# Changing a minibinder against a Gammaproteobacteria dehydratase

The target is a protein dehydratase from Gammaproteobacteria.

Target sequence: MMTIDFKDNDALQSLVTSDFSDWSGSFTIDQQLISDFAEMTGDDMWMHVDEEKCAKESPYGCTIAHGFLILSLLPKMPNEKSLIGDISGYSFMMNYGSDRLRFSGAVTVGSTIHSRSRIKAIEVTEKNTRITLEQHVHVVGEERPALIYELTMVLM

Starting binder sequence: SELEVLKKHAIKQLKLDLLWAMKTQDIDDPEYMEELLDEFAEEAQEIMDNNDEEEAEDKALDLKGDYLVKFLEKNGVNPANYTSPY

The structures and binding effects described here are a computer model's presumably sensible estimates, and none has been measured.

## Helix 1 and the target's Pro59

Q: The starting design is the first reference. Its Leu19, in helix 1, rests on the target's Pro59, and its Leu61, in helix 3, on the target's Arg102. What do L19K and L61V do together?

A: They are predicted to impair binding severely, and the mutant cannot be placed on the target with confidence. Lysine brings charge to a nonpolar contact and valine has less reach, so either could be responsible.

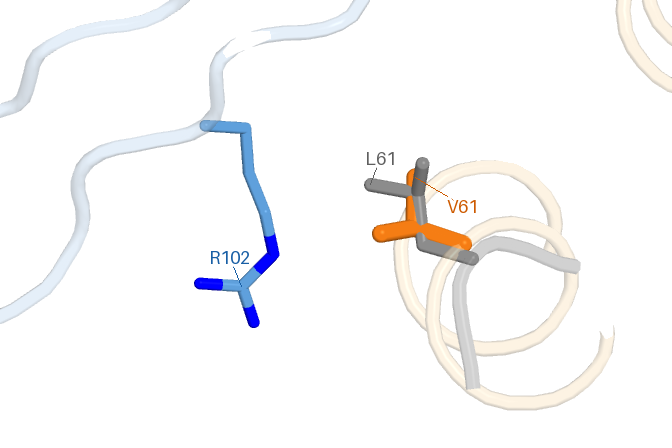
L61V beside the target's Arg102, with the old side chain gray, the new one orange and target residues blue. Each close-up shows one of several predicted models, with close polar atoms joined by dashes; the text follows the consensus of the predictions, so the two can differ.

Q: The binder's Trp20, in helix 1, lies against the target's Trp46, Met47 and Pro59. What happens with W20N?

A: Predicted binding is far weaker, and no reliable complex emerges. Small, polar asparagine probably cannot cover this hydrophobic patch as a ring does.

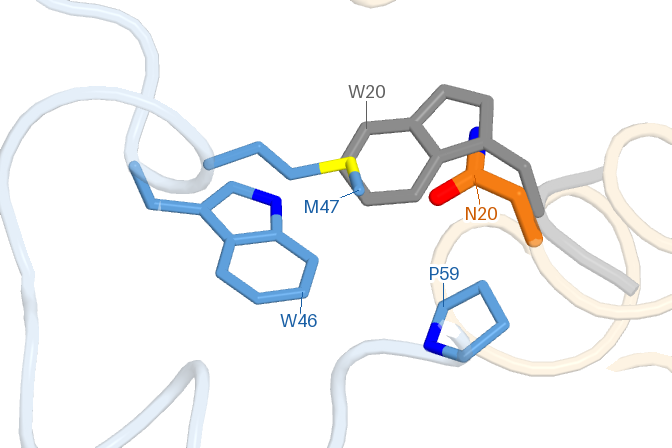
W20N with the target's Trp46, Met47 and Pro59.

## Helix 3 and the target's basic residues

Q: In helix 3, the binder's Glu53 forms a salt bridge with the target's Arg144, while Glu54 pairs with the target's Arg100 and Lys120 near its acidic Glu150. How do E53Y and E54W fare?

A: The pair is predicted to be highly deleterious, leaving the binder's placement uncertain. Lost charge pairing or crowding by the rings could explain this, at either position.

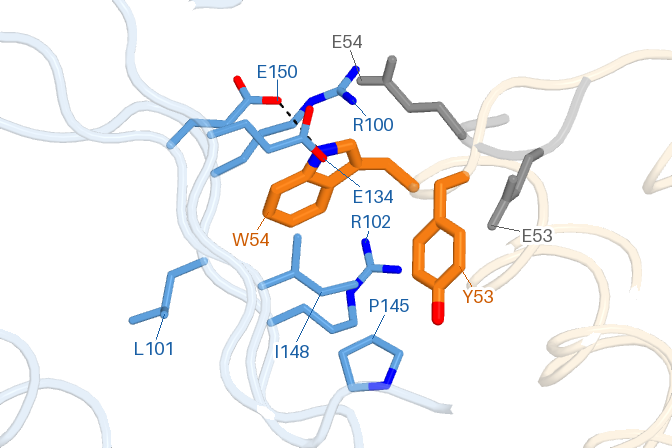
E54W and E53Y near the target's Arg100, Arg102, Glu134, Ile148 and Glu150.

Q: The binder's Glu57, also in helix 3, pairs with the target's Arg144 and leans on its Ile148. What is the effect of E57R?

A: It is predicted to be very harmful, with no dependable binding arrangement. A long, positive side chain is probably unwelcome so near the target's Arg100 and Arg144.

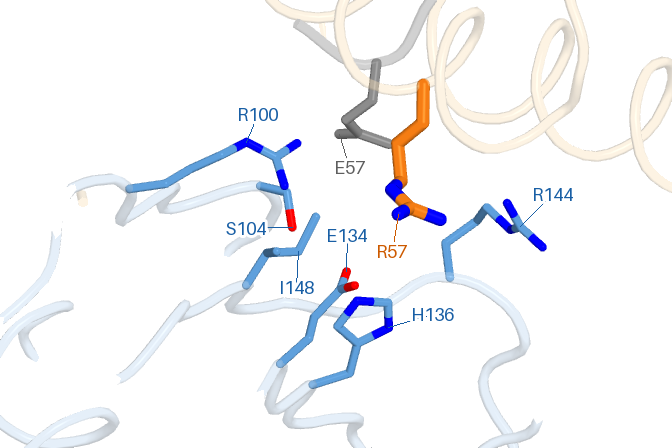
E57R among the target's Arg100, Arg144 and Ile148.

Q: The binder's Leu16, in helix 1, touches the target's Tyr60, and its Glu54 reaches the target's Arg100 and Lys120. What follows from L16K with E54D?

A: Predicted binding is much weaker, and the model finds no convincing fit. Lysine may suit the aromatic neighbor poorly, or aspartate may be too short despite keeping the charge.

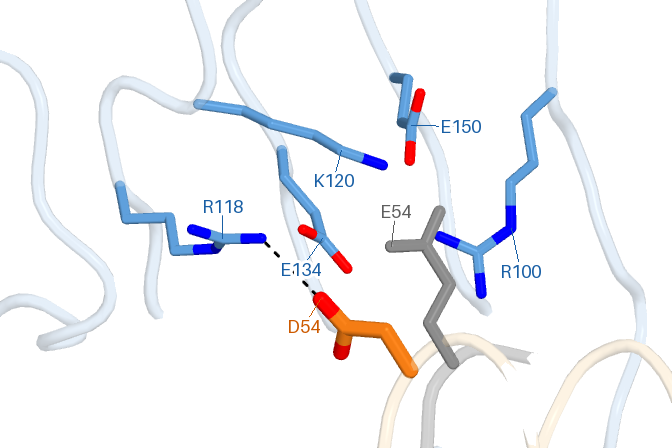
E54D with the target's Arg100, Arg118, Lys120, Glu134 and Glu150.

Q: What about L19F with E53S, replacing the binder's leucine on the target's Pro59 and a glutamate paired with the target's Arg144?

A: This mutant is predicted to impair binding, and its position on the target is unresolved. Phenylalanine stays hydrophobic but may be too bulky, while serine cannot make a salt bridge. Their effects cannot be separated.

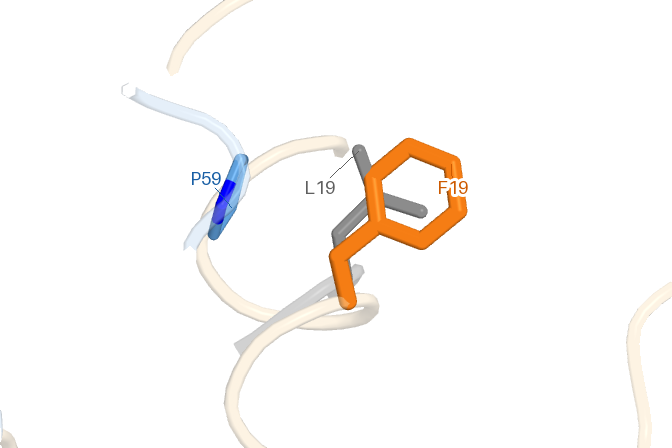
L19F beside the target's Pro59.

Q: The binder's Glu54 and Glu57 together pair with the target's Arg100, Lys120 and Arg144. How does the design respond to E54K and E57Q?

A: Predicted binding is weaker, again without a trustworthy complex. Two negative charges give way to one positive charge facing basic residues, so repulsion is plausible, though neither change is tested alone.

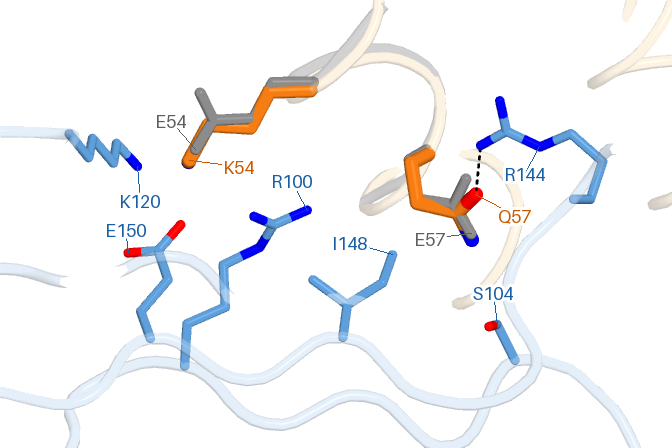
E54K and E57Q near the target's Arg100, Lys120, Arg144 and Glu150.

## The hydrophobic patch, the charged face and their surroundings

Q: The binder's Trp20 covers the target's Trp46, Met47 and Pro59, and Thr24, a turn along helix 1, grazes that Trp46. What do W20F and T24S bring?

A: They are predicted to improve binding, and this mutant becomes the reference. Phe20 keeps the same partners, and Ser24 still only brushes the target's Trp46. A smaller ring evidently can serve here, but the contacts do not reveal which change helps or why.

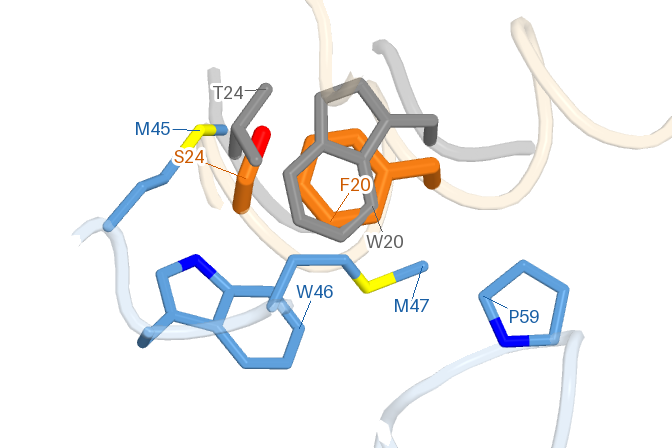
W20F and T24S with the target's Met45, Trp46, Met47 and Pro59.

Q: The binder's Gln13, in helix 1, lightly touches the target's Tyr60, Ser104, Gly105 and Ala106, while Glu54 pairs with the target's Arg100 and Lys120. What comes of Q13M and E54Q?

A: The pair is predicted to be neutral, so the reference stays. Met13 skims the same residues except Tyr60. Gln54 lies on the target's Arg100 and hydrogen-bonds to its Lys120. Losing the salt bridges may be offset by ending the repulsion from the target's Glu150.

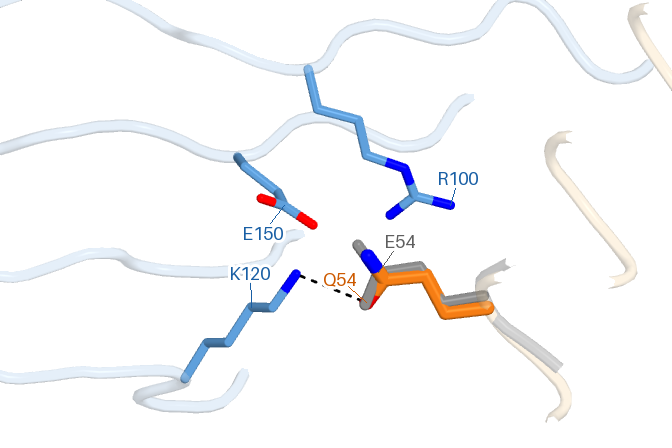
E54Q with the target's Arg100, Lys120 and Glu150.

Q: In helix 3, the binder's Glu57 contacts the target's Arg144 and Ile148, and Asp58 forms salt bridges with the target's Arg100 and Arg102. What do E57A and D58K do?

A: They are predicted to be strongly deleterious, and no credible complex forms. Putting lysine where an acid met two arginines is the likelier cause, although alanine may contribute.

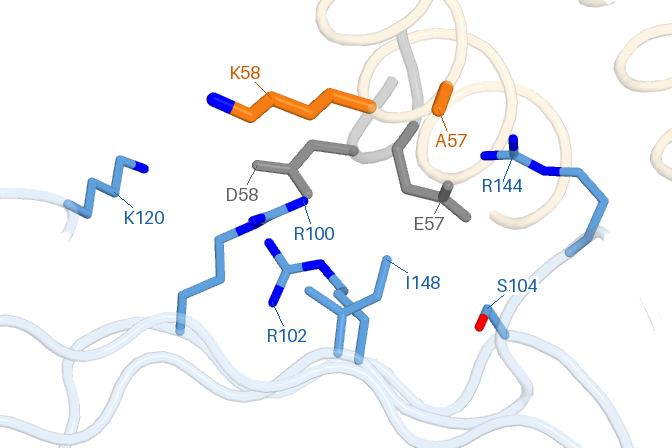
D58K and E57A near the target's Arg100, Arg102, Arg144 and Ile148.

Q: Along helix 1 of the reference, Leu6 rests on the target's Arg144, and Leu16 on its Pro59 and Tyr60. How do L6V and L16F fare?

A: Predicted binding is far weaker. Val6 still touches the target's Arg144, Phe16 keeps Tyr60 but loses Pro59, and the binder's Tyr86 gains contact with the target's Ile64. The rigid ring may fit less well than leucine, but these modest shifts hardly explain so large a loss.

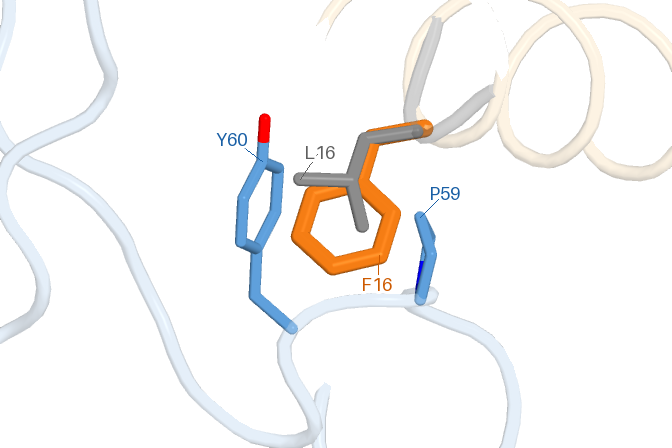
L16F with the target's Pro59 and Tyr60.

Q: The binder's Ser24 sits at the edge of the target's Trp46, and its Glu54 faces the target's Arg100 and Lys120. What is the result of S24L with E54F?

A: The combination is predicted to impair binding greatly, with the binder's location left in doubt. Phenylalanine offers no polar group to these charged neighbors, and leucine may also crowd the edge of the hydrophobic patch.

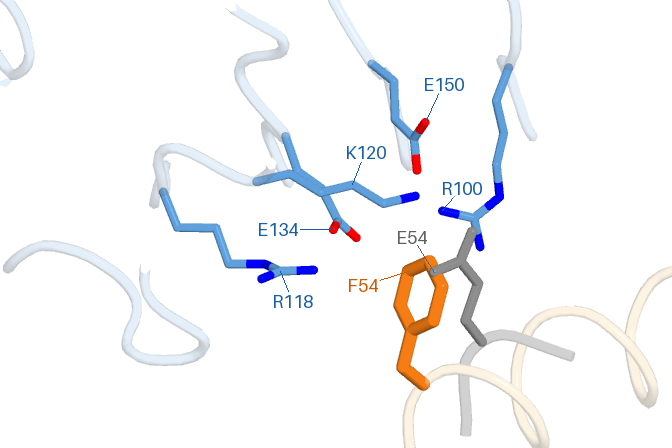
E54F among the target's Arg100, Arg118, Lys120, Glu134 and Glu150.

Q: The binder's Lys7, in helix 1, and Glu42, in helix 2, make no consistent contact with the target. What happens with K7F and E42D?

A: They are predicted to be harmless, without any gain, and are not kept. Neither new side chain engages the target, which probably explains the tolerance.

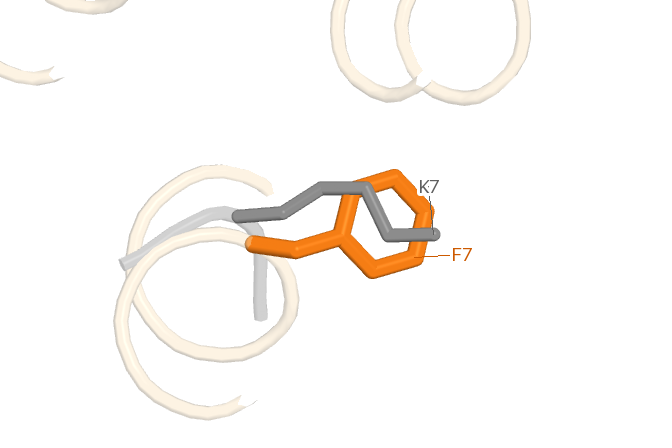
K7F, with no target residue close enough to be drawn.

## Around the target's Arg144

Q: What does E57S do on its own, replacing the binder glutamate that pairs with the target's Arg144 and lies on its Ile148?

A: It is predicted to be beneficial, and the mutant becomes the reference. Ser57 only grazes the target's Arg100, Arg144 and Ile148, and the binder's Glu54 now lies near the target's Glu134, a like charge. These contacts do not explain the gain. Perhaps a small side chain lets the helix settle better, in which case the earlier alanine mutant may have suffered mainly from D58K.

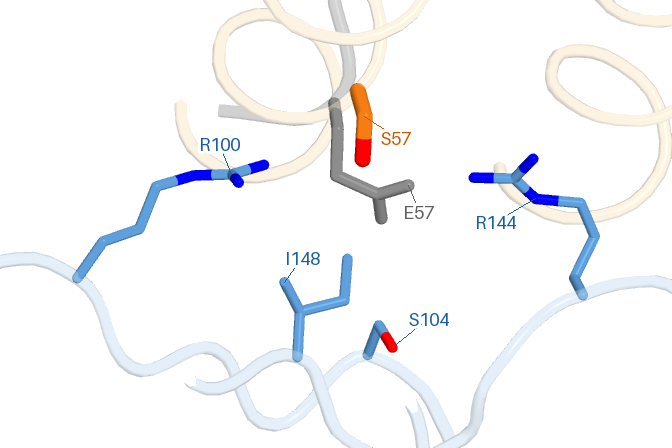
E57S with the target's Arg100, Ser104, Arg144 and Ile148.

Q: The binder's Val5, early in helix 1, nestles against the target's Glu143 and Arg144. What is the effect of V5L?

A: Predicted binding is weaker. Leu5 keeps the target's Glu143 but loses Arg144, which gains a salt bridge to the binder's Glu2, and the binder's Glu54 is no longer near the target's Glu134. Those electrostatic shifts look favorable, so the loss may reflect a poorer fit of the longer side chain against this loop.

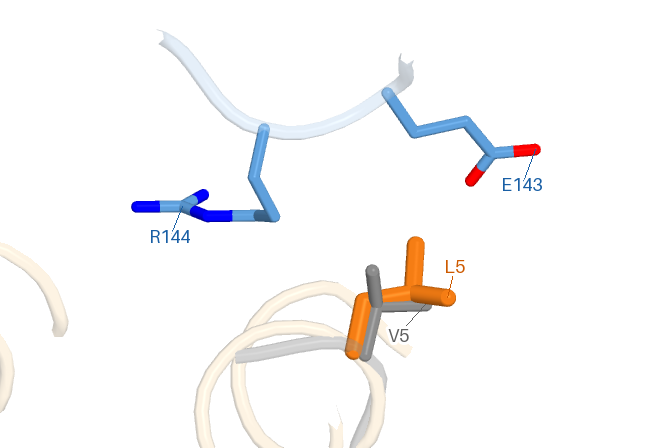
V5L with the target's Glu143 and Arg144.

## Around the target's Met47

Q: The binder's Phe20 covers the target's Trp46, Met47 and Pro59, whereas Leu68, in helix 3, has no lasting target contact. What do F20Y and L68V do?

A: They are predicted to be helpful, and both are carried into the reference. Tyr20 keeps the same partners and Val68 stays clear of the target. Tyrosine preserves the ring this patch seems to need, but the contacts show no cause for the gain, and valine could act through the binder's own fold.

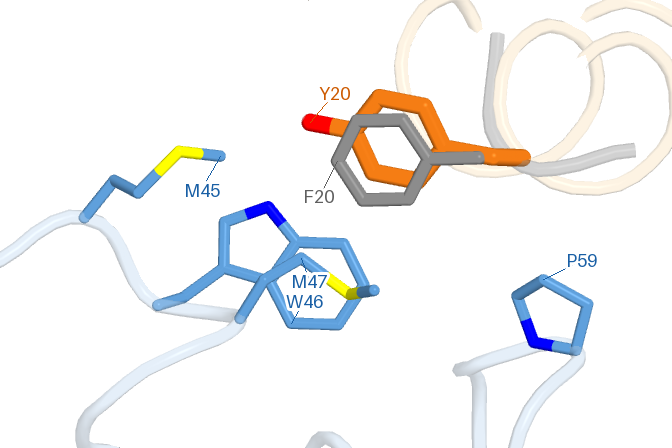
F20Y with the target's Met45, Trp46, Met47 and Pro59.

Q: Pro85, in the binder's C-terminal loop, sits against the target's Met47 and Ile64. How does P85E fare?

A: It is predicted to be very harmful. Glu85 keeps both contacts and adds a hydrogen bond to the target's Tyr60, while the binder's Glu54 regains a salt bridge with the target's Arg100. These additions are probably outweighed by placing a charge against nonpolar side chains and losing proline's rigidity.

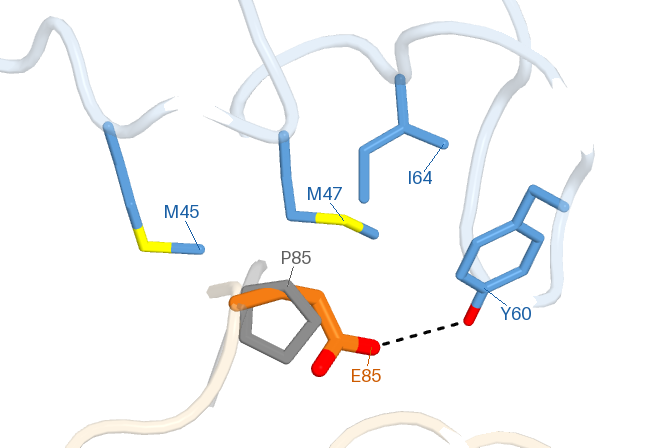
P85E with the target's Met45, Met47, Tyr60 and Ile64.

## The interface as a whole

The best design carries W20Y, T24S, E57S and L68V. Its predicted binding is much stronger than the starting design's, and its interface is modelled with confidence.

Final binder sequence: SELEVLKKHAIKQLKLDLLYAMKSQDIDDPEYMEELLDEFAEEAQEIMDNNDEEEASDKALDLKGDYVVKFLEKNGVNPANYTSPY

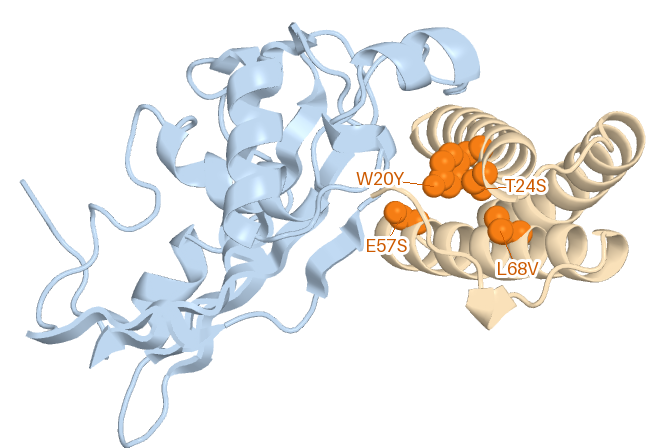
The final complex, with the target pale blue, the binder pale orange and side chains that differ from the start as orange spheres.

On the target's hydrophobic patch, the predictions favor an aromatic ring at binder position 20, with tyrosine in the best design, and proline at 85. They also favor keeping the binder's Leu16 and Leu19 against the target's Pro59, though these were changed only in pairs. The binder's His9 and Tyr86, never varied, hydrogen-bond to the target's Ser104 backbone and Tyr60, respectively.

On the charged face, the favored design pairs the binder's Glu53 with the target's Arg144, Glu54 with Lys120, and Asp58 with Arg100 and Arg102. The binder's Val5 and Leu6 rest on the target's Arg144, and its Leu61 on Arg102. Not every salt bridge seems necessary: position 57 does better with serine, and 54 tolerates glutamine, at least alongside Q13M.

The predictions argue against asparagine at binder position 20, arginine at 57, leucine at 5 and glutamate at 85. Less certainly, because the changes came in pairs, they discourage lysine at 16, 19, 54 or 58 and bulky rings at 16, 19, 53 or 54.